Client: The target is an ester cyclase from Streptomyces, possibly one domain of it: MEQLEKNKRIARQALVELWTEGDLTATDRLFHPTFVSHQNPGEMPIPEVRGLAELRKYVLDFRNAFLNFADHVSIQCAEGELVATRFVSSGVHTGTFWGIAPTGRQVEWSGTTIDRIVDGKIIENWVNWDSASMLQQIRAT

The starting minibinder is: SPEAAENEKKRLRIVALIQKYKKSMSKADQKELKKRAVALGTNDPEEISELLDFLEDVEKRLQ

Co-folded model of the target and the binder:
């Protein structure tokens, strides 16, 4: 019970401190050095993100492409080592992303991450996010 | 409509200026940009014009 609440807090801090606030030092505080992310955007296969340097680059790729990038947490549940978090990502498309030149469009998409947390650090996660919705919004003509 | 076409032209110019100068801006200008960027979501012509004016002033100061 108390450990599950701590784990939910860690998962939320990753979305708030790292992704929304852009504090890259959060990678060392919240993530294990051997961290692996399994990314499933749906529209395009992307490789796993392995280790903290790749995680920081992945975060920066989004934040450089979407001005005012933010993740808003809506639902969390936890069991054992796992925390499931439903989030909504938002931002303004002001940089090149997936080869698409910036459009200036405000976009918003949902996703779910399942974080595996061991000894107070995220060591692995599985992320599904709605890239089809994101692409539809930035390509809307 | 001619007004919508003009607004879209301004929006595209705004995006170009952000892409070109965001990394060169002062922290104060980056903060102001983040605040004014709401205009790109609302697409209000007056707010779009004000954002463009801000960015063209930033361009002038950086040249």
């Amino acid at each position: 019970m108390e450990q599950l609440e701590k784990n939910k807090r860690i998962a939320r801090q990753a979305l708030v401190e790292l992704w929304t606030e852009g504090d890259l030092t959060a990678t060392d505080r919240l993530f294990h050095p051997t961290f692996v992310s399994h990314q499933n955007p749906g529209e395009m296969p992307i490789p796993e993100v392995r280790g903290l340097a790749e995680l920081r680059k992945y975060v920066l790729d989004f934040r450089n492409a979407f001005l005012n990038f933010a993740d808003h947490v809506s639902i969390q549940c936890a069991e054992g080592e796992l925390v499931a978090t439903r989030f909504v990502s938002s931002g303004v498309h002001t940089g090149t992303f997936w080869g698409i030149a910036p459009t200036g469009r405000q976009v918003e998409w949902s996703g779910t991450t399942i974080d595996r947390i061991v000894d107070g650090k995220i060591i692995e996660n599985w992320v599904n996010w709605d890239s089809a919705s994101m692409l539809q919004q930035i390509r809307a003509t | 409509s001619p007004e919508a076409a003009e607004n879209e032209k301004k929006r595209l110019r705004i995006v170009a200026l952000i892409q070109k100068y965001k990394k060169s801006m002062s922290k104060a200008d980056q903060k102001e940009l983040k605040k004014r960027a709401v205009a790109l979501g609302t697409n209000d012509p007056e707010e779009i014009s004000e954002l463009l004016d801000f960015l063209e002033d930033v361009e002038k100061r950086l040249q």

Consultant: All structures and binding effects here are computed, not measured.

Client: Binder Leu33, in helix 2, rests against target Leu67. Is Leu33Phe better, worse or the same for binding?

Consultant: Predicted to be far worse, with no reliable bound arrangement. The rigid aromatic ring may be too bulky where two leucines meet.

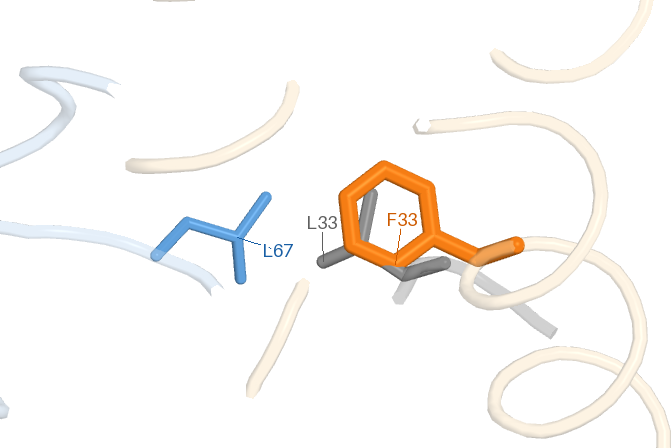
Leu33Phe by target Leu67, with the old side chain gray, the new one orange and target residues blue. The close-ups each come from a single predicted structure, whose polar contacts are dashed; some don't hold up in repeat predictions, and the text doesn't count them.

Client: Binder Lys34, also in helix 2, touches target Asn68, makes a backbone hydrogen bond with it, and lies near the target's like-charged Arg63. What happens with Lys34Tyr?

Consultant: Predicted binding deteriorates. The hydrogen bond stays, but the side chain trades Asn68 for target Leu67, which binder Lys22 now also meets. The ring may fit less well than a flexible chain.

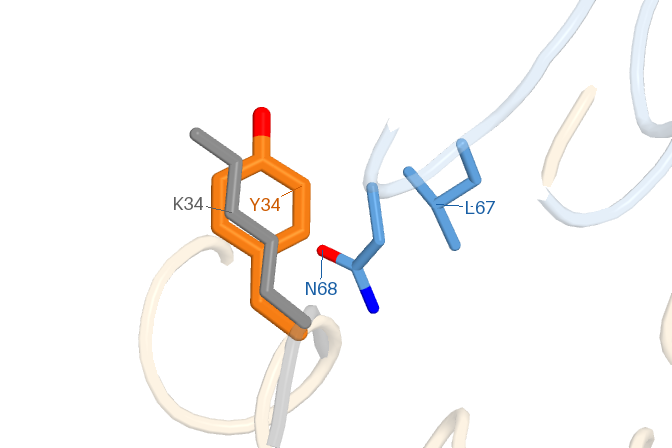
Lys34Tyr by target Leu67 and Asn68.

Client: Does Lys34Asp, at that same contact with target Asn68, tend to improve or spoil binding?

Consultant: It spoils predicted binding badly. The like-charge pairing disappears, but only the backbone hydrogen bond remains. Aspartate is probably too short to lie along Asn68.

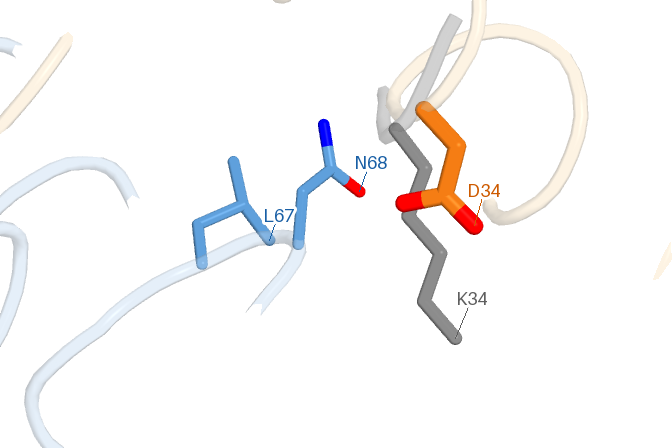
Lys34Asp by target Leu67 and Asn68.

Client: Binder Gln19, in helix 1, leans on target Pro102. Would Gln19Met strengthen the grip?

Consultant: No, the modelled grip is much weaker, and the binder finds no dependable position. Methionine is similar in length, so the polar amide may matter beside this target loop.

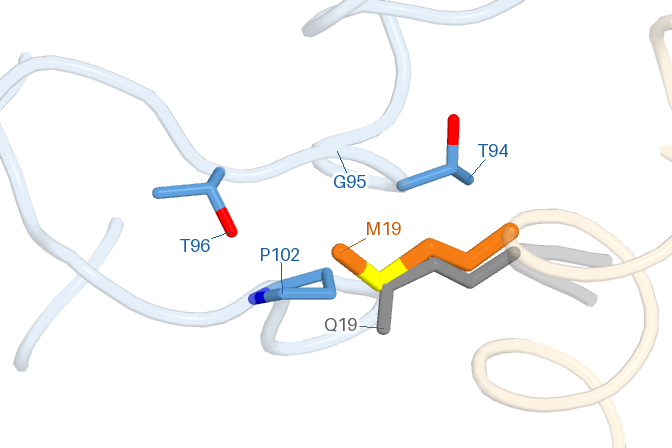
Gln19Met by target Thr94, Gly95, Thr96 and Pro102.

Client: Binder loop residues Ala4 and Asn43 have no lasting target contact. Is Ala4Ser+Asn43Gly bad news?

Consultant: No, it's predicted good news, and this candidate becomes the parent. Neither new residue engages the target, so contacts don't explain it. Either mutation might help the binder's own shape.

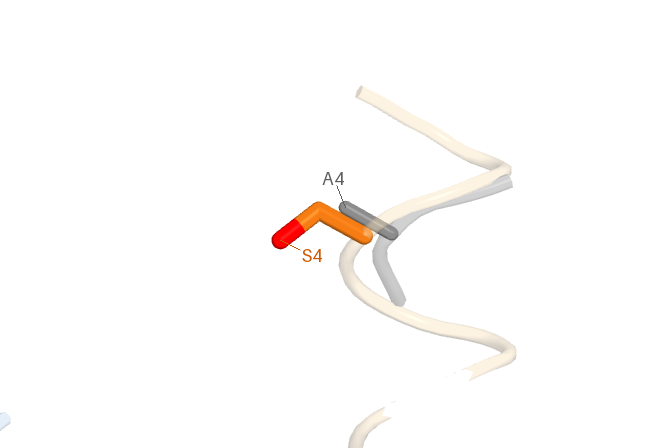
Ala4Ser, with no target residue close enough to draw.

Client: Binder Leu40, in helix 2, sits against Val92 on a target strand. Would you expect Leu40Ile to destabilise the complex?

Consultant: No, predicted stability stays about the same, so the parent stands. Isoleucine keeps Val92 and adds target Gln106, while binder Val15 gains target Thr94. Binder Arg11 loses its hydrogen bond to the target's Gly104 backbone and meets the target's positively charged Arg105. These changes may cancel.

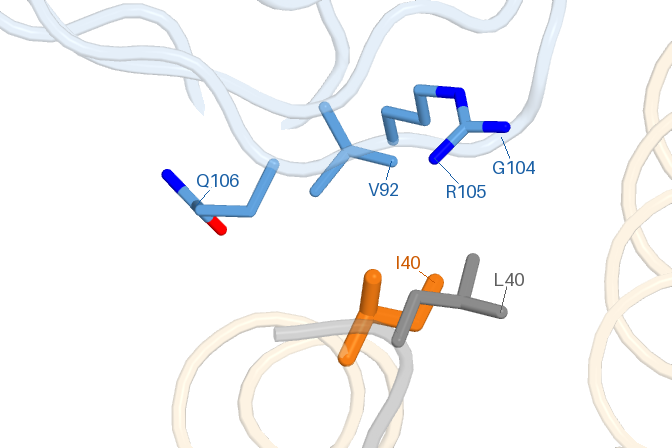
Leu40Ile by target Val92, Gly104, Arg105 and Gln106.

Client: Binder Glu8, in helix 1, grazes target Arg105, and Lys34 contacts target Asn68. How does Glu8Lys+Lys34Tyr compare with the parent?

Consultant: Worse, by prediction. Lys8 makes no lasting contact, and Tyr34 again turns to target Leu67. Binder Arg11 moves its hydrogen bond to the target's Thr103 backbone, near Arg105. Tyrosine was unfavorable alone, so the charge reversal need not be responsible.

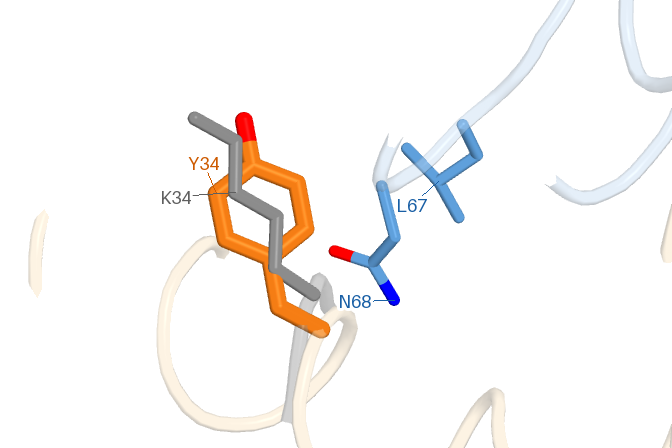
Lys34Tyr by target Leu67 and Asn68.

Client: Binder Ile18, in helix 1, presses against target Thr94. What happens with Ile18Asn?

Consultant: Computed binding deteriorates sharply. Asparagine only brushes Thr94, and probably lacks the nonpolar surface needed to cover the threonine's methyl group.

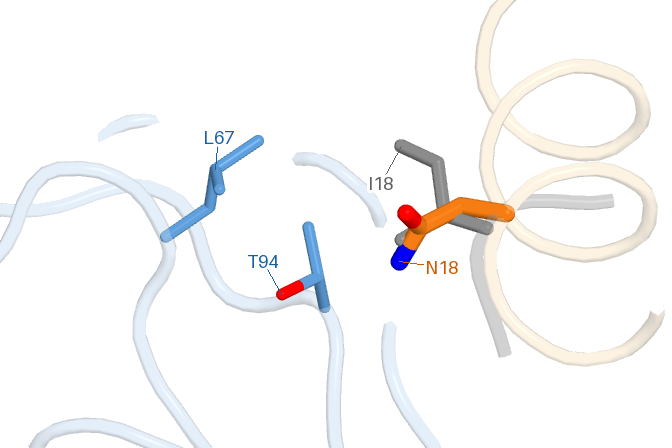
Ile18Asn by target Leu67 and Thr94.

Client: In helix 1, binder Arg11 touches target Gly104 and hydrogen-bonds to its backbone, while Lys22 skims target Leu67. Does Arg11Leu+Lys22Arg improve or spoil binding?

Consultant: It spoils predicted binding severely, leaving no trustworthy arrangement. Leucine's side chain cannot donate that hydrogen bond, a plausible cause, though the larger Arg22 could contribute.

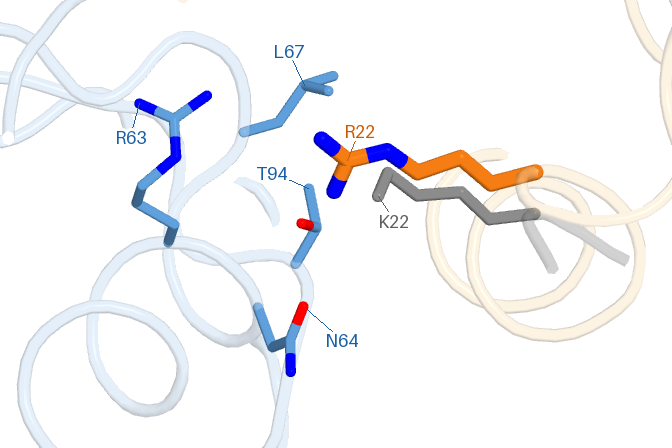
Lys22Arg by target Arg63, Asn64, Leu67 and Thr94.

Client: Binder Val15 and Gln19 both lie against target Pro102. Would Val15Gln+Gln19His strengthen the grip?

Consultant: No, the predicted grip weakens greatly, with no well-defined complex. A longer, polar side chain at 15 or a ring at 19 could each disturb the fit around the proline.

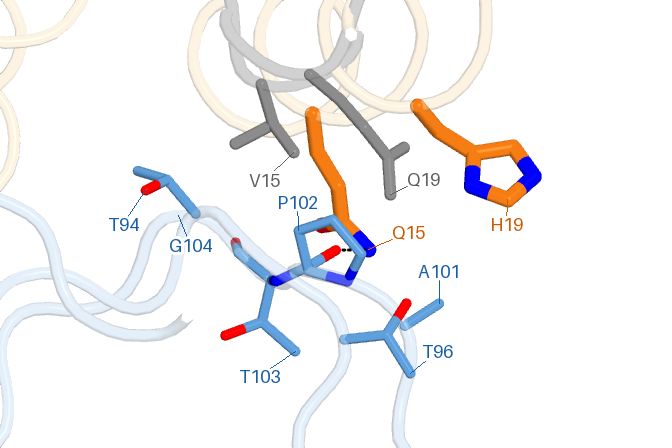
Val15Gln+Gln19His by target Thr94, Thr96, Ala101, Pro102, Thr103 and Gly104.

Client: Is Leu40Asn bad news, where the binder's leucine covers target Val92?

Consultant: Yes, very bad news in the prediction, which cannot place the binder reliably. Since isoleucine is tolerated, the valine probably needs a hydrophobic partner, which an amide is not.

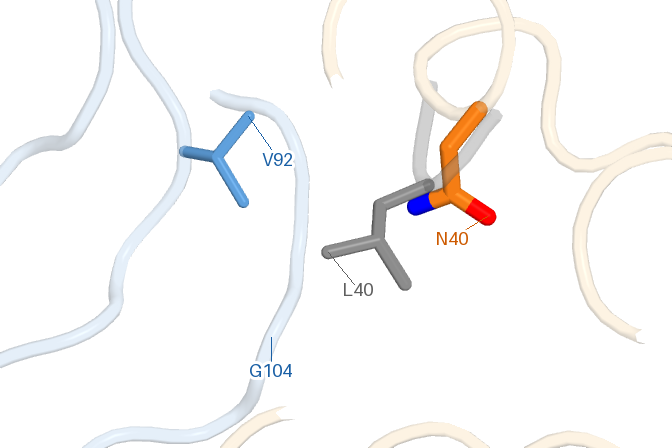
Leu40Asn by target Val92 and Gly104.

Client: Binder Ala37, in helix 2, lightly touches target Leu67, Asn68 and Val92, and Glu8 grazes target Arg105. Would Glu8Lys+Ala37Asp destabilise the complex?

Consultant: Yes, the modelled complex is greatly destabilised and has no clear geometry. Aspartate may force a charge into a tight, largely nonpolar spot, though Lys8 may share the blame.

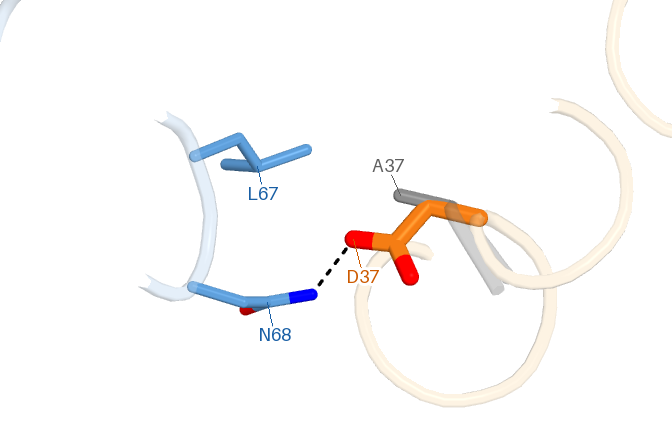
Ala37Asp by target Leu67 and Asn68.

Client: Binder Asn7, in helix 1, has no consistent target contact. Is Asn7Asp better, worse or the same?

Consultant: Predicted to be better, and it becomes the parent. Asp7 stays clear of the target, but binder Arg11 switches its hydrogen bond from the target's Gly104 backbone to that of Thr103, and lies against target Arg105. The negative charge, one turn away, may steady Arg11 there.

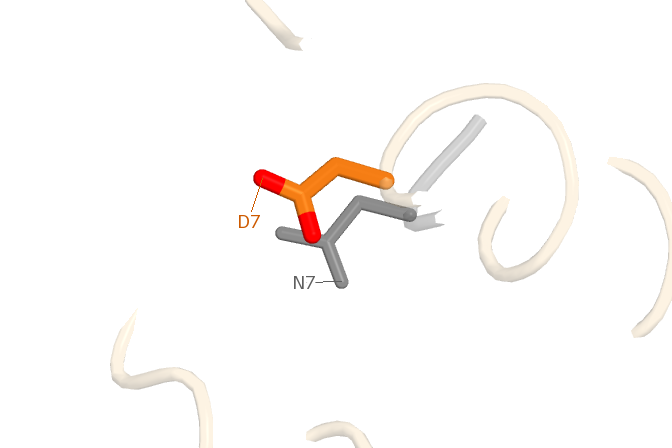
Asn7Asp, with no target residue close enough to draw.

Client: Binder Lys34 still touches target Asn68 and shares a backbone hydrogen bond with it. What happens with Lys34Glu?

Consultant: Predicted binding stays roughly level, so the parent keeps lysine. Glutamate preserves both interactions, whereas the shorter aspartate kept only the hydrogen bond. Length and flexibility seem to matter more than the sign of the charge.

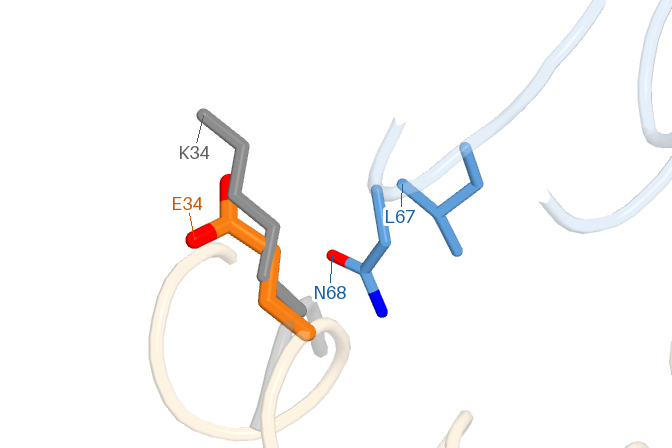
Lys34Glu by target Leu67 and Asn68.

Client: Binder Leu12, in helix 1, just reaches target Thr103, while Arg36, in helix 2, has no lasting contact. Does Leu12Lys+Arg36Gly improve or spoil binding?

Consultant: It tends to spoil predicted binding. Neither new residue holds the target. Binder Ala37 gains target Leu67, but Arg11 leaves target Thr103 and Arg105 and bonds to Gly104 again. Glycine may loosen helix 2, or the lost leucine contact may matter.

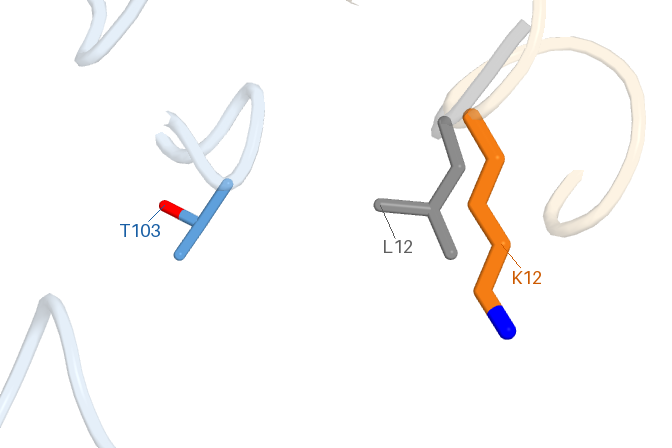
Leu12Lys by target Thr103.

Client: Binder Lys22 now rests on target Leu67, and Lys34 on target Asn68. Would Lys22Arg+Lys34Leu strengthen the grip?

Consultant: No, the computed grip is far weaker. Both new residues meet Leu67, and Leu34 keeps the Asn68 interactions, while binder Val15 loses target Gly104. Crowding around Leu67 might shift the binder, but the contacts don't clearly explain so large a drop.

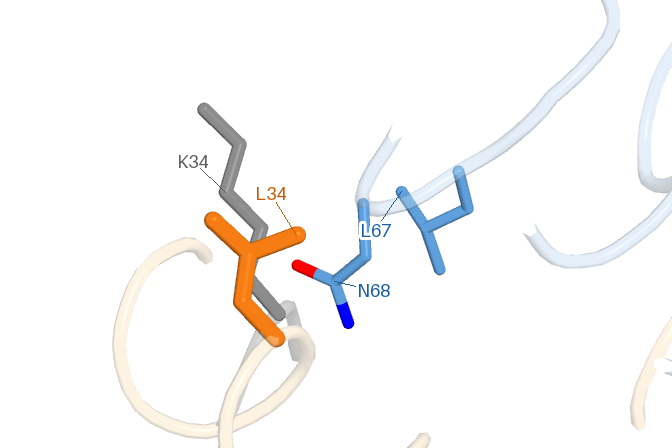
Lys34Leu by target Leu67 and Asn68.

Client: Binder Leu40 still covers target Val92. On the parent carrying Asp7, is Leu40Ile bad news?

Consultant: No, it's predicted good news, and this candidate becomes the parent. Ile40 keeps Val92 and binder Val15 gains target Thr94, although Lys22 comes off target Leu67 and Lys34 retains only its hydrogen bond with target Asn68. The branched side chain may reseat the binder subtly. The same mutation was neutral before Asp7, so its value seems to depend on context.

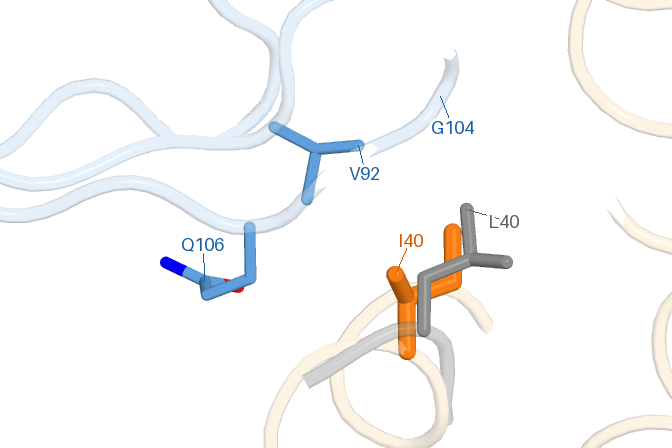
Leu40Ile by target Val92, Gly104 and Gln106.

Client: Binder Glu3, in the N-terminal loop, brushes target Arg105. Would you expect Glu3Asp to destabilise the complex?

Consultant: Yes, the predicted complex is strongly destabilised. Asp3 forms a salt bridge with Arg105 and binder Arg11 adds contact with target Thr103, but binder Val15 loses target Thr94 and Thr103. The shorter side chain may pull helix 1 out of its seat to make that bridge.

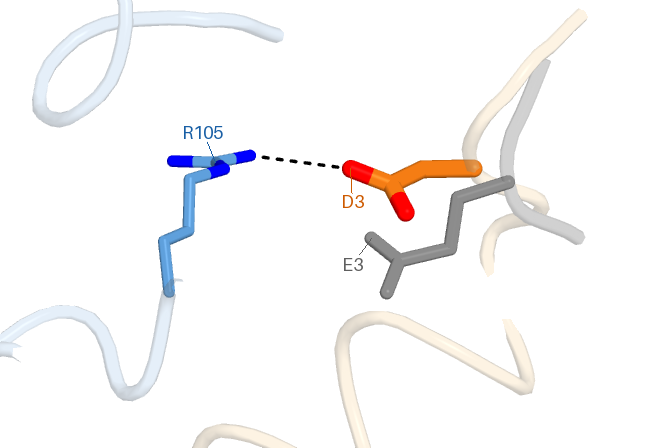
Glu3Asp by target Arg105.

Client: Which candidate is best overall?

Consultant: The one carrying Ala4Ser+Asn7Asp+Leu40Ile+Asn43Gly. It is predicted to bind far better than the starting design, with a confidently modelled interface: SPESAEDEKKRLRIVALIQKYKKSMSKADQKELKKRAVAIGTGDPEEISELLDFLEDVEKRLQ

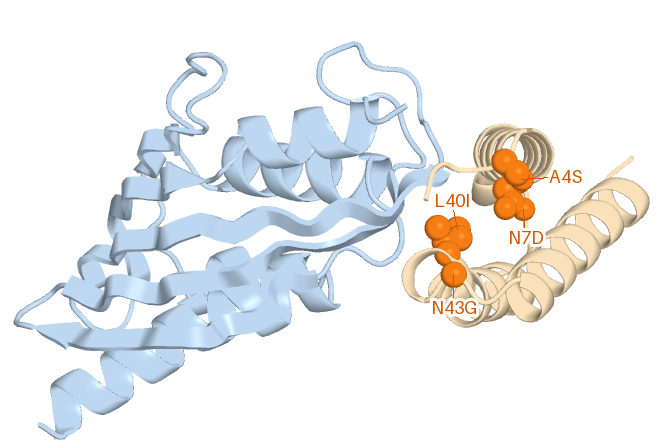
The whole final complex, with the target pale blue, the binder pale orange and side chains that differ from the start as orange spheres.

Client: What does this target want from a binder?

Consultant: The predictions favor two helices covering a mostly uncharged patch of loops and strands. In binder helix 1, Arg11 hydrogen-bonds to the target's Thr103 backbone, seemingly helped by binder Asp7. Compact, nonpolar Val15 fits among target Thr94, Pro102, Thr103 and Gly104. Evidence for keeping Arg11 and Val15 comes from paired mutations, so it is less certain. Position 18 favors hydrophobic isoleucine against target Thr94, and position 19 glutamine against target Pro102.

In binder helix 2, they favor Leu33 and a small residue like Ala37 against target Leu67, and an aliphatic side chain at 40, here isoleucine, on target Val92. Position 34 suits a long, flexible lysine or glutamate beside target Asn68.

They disfavor aromatic rings at binder positions 33 and 34, aspartate at 34 and probably 37, asparagine at 18 or 40, and methionine at 19. They also argue against gaining a salt bridge to target Arg105 at the cost of Val15's close fit.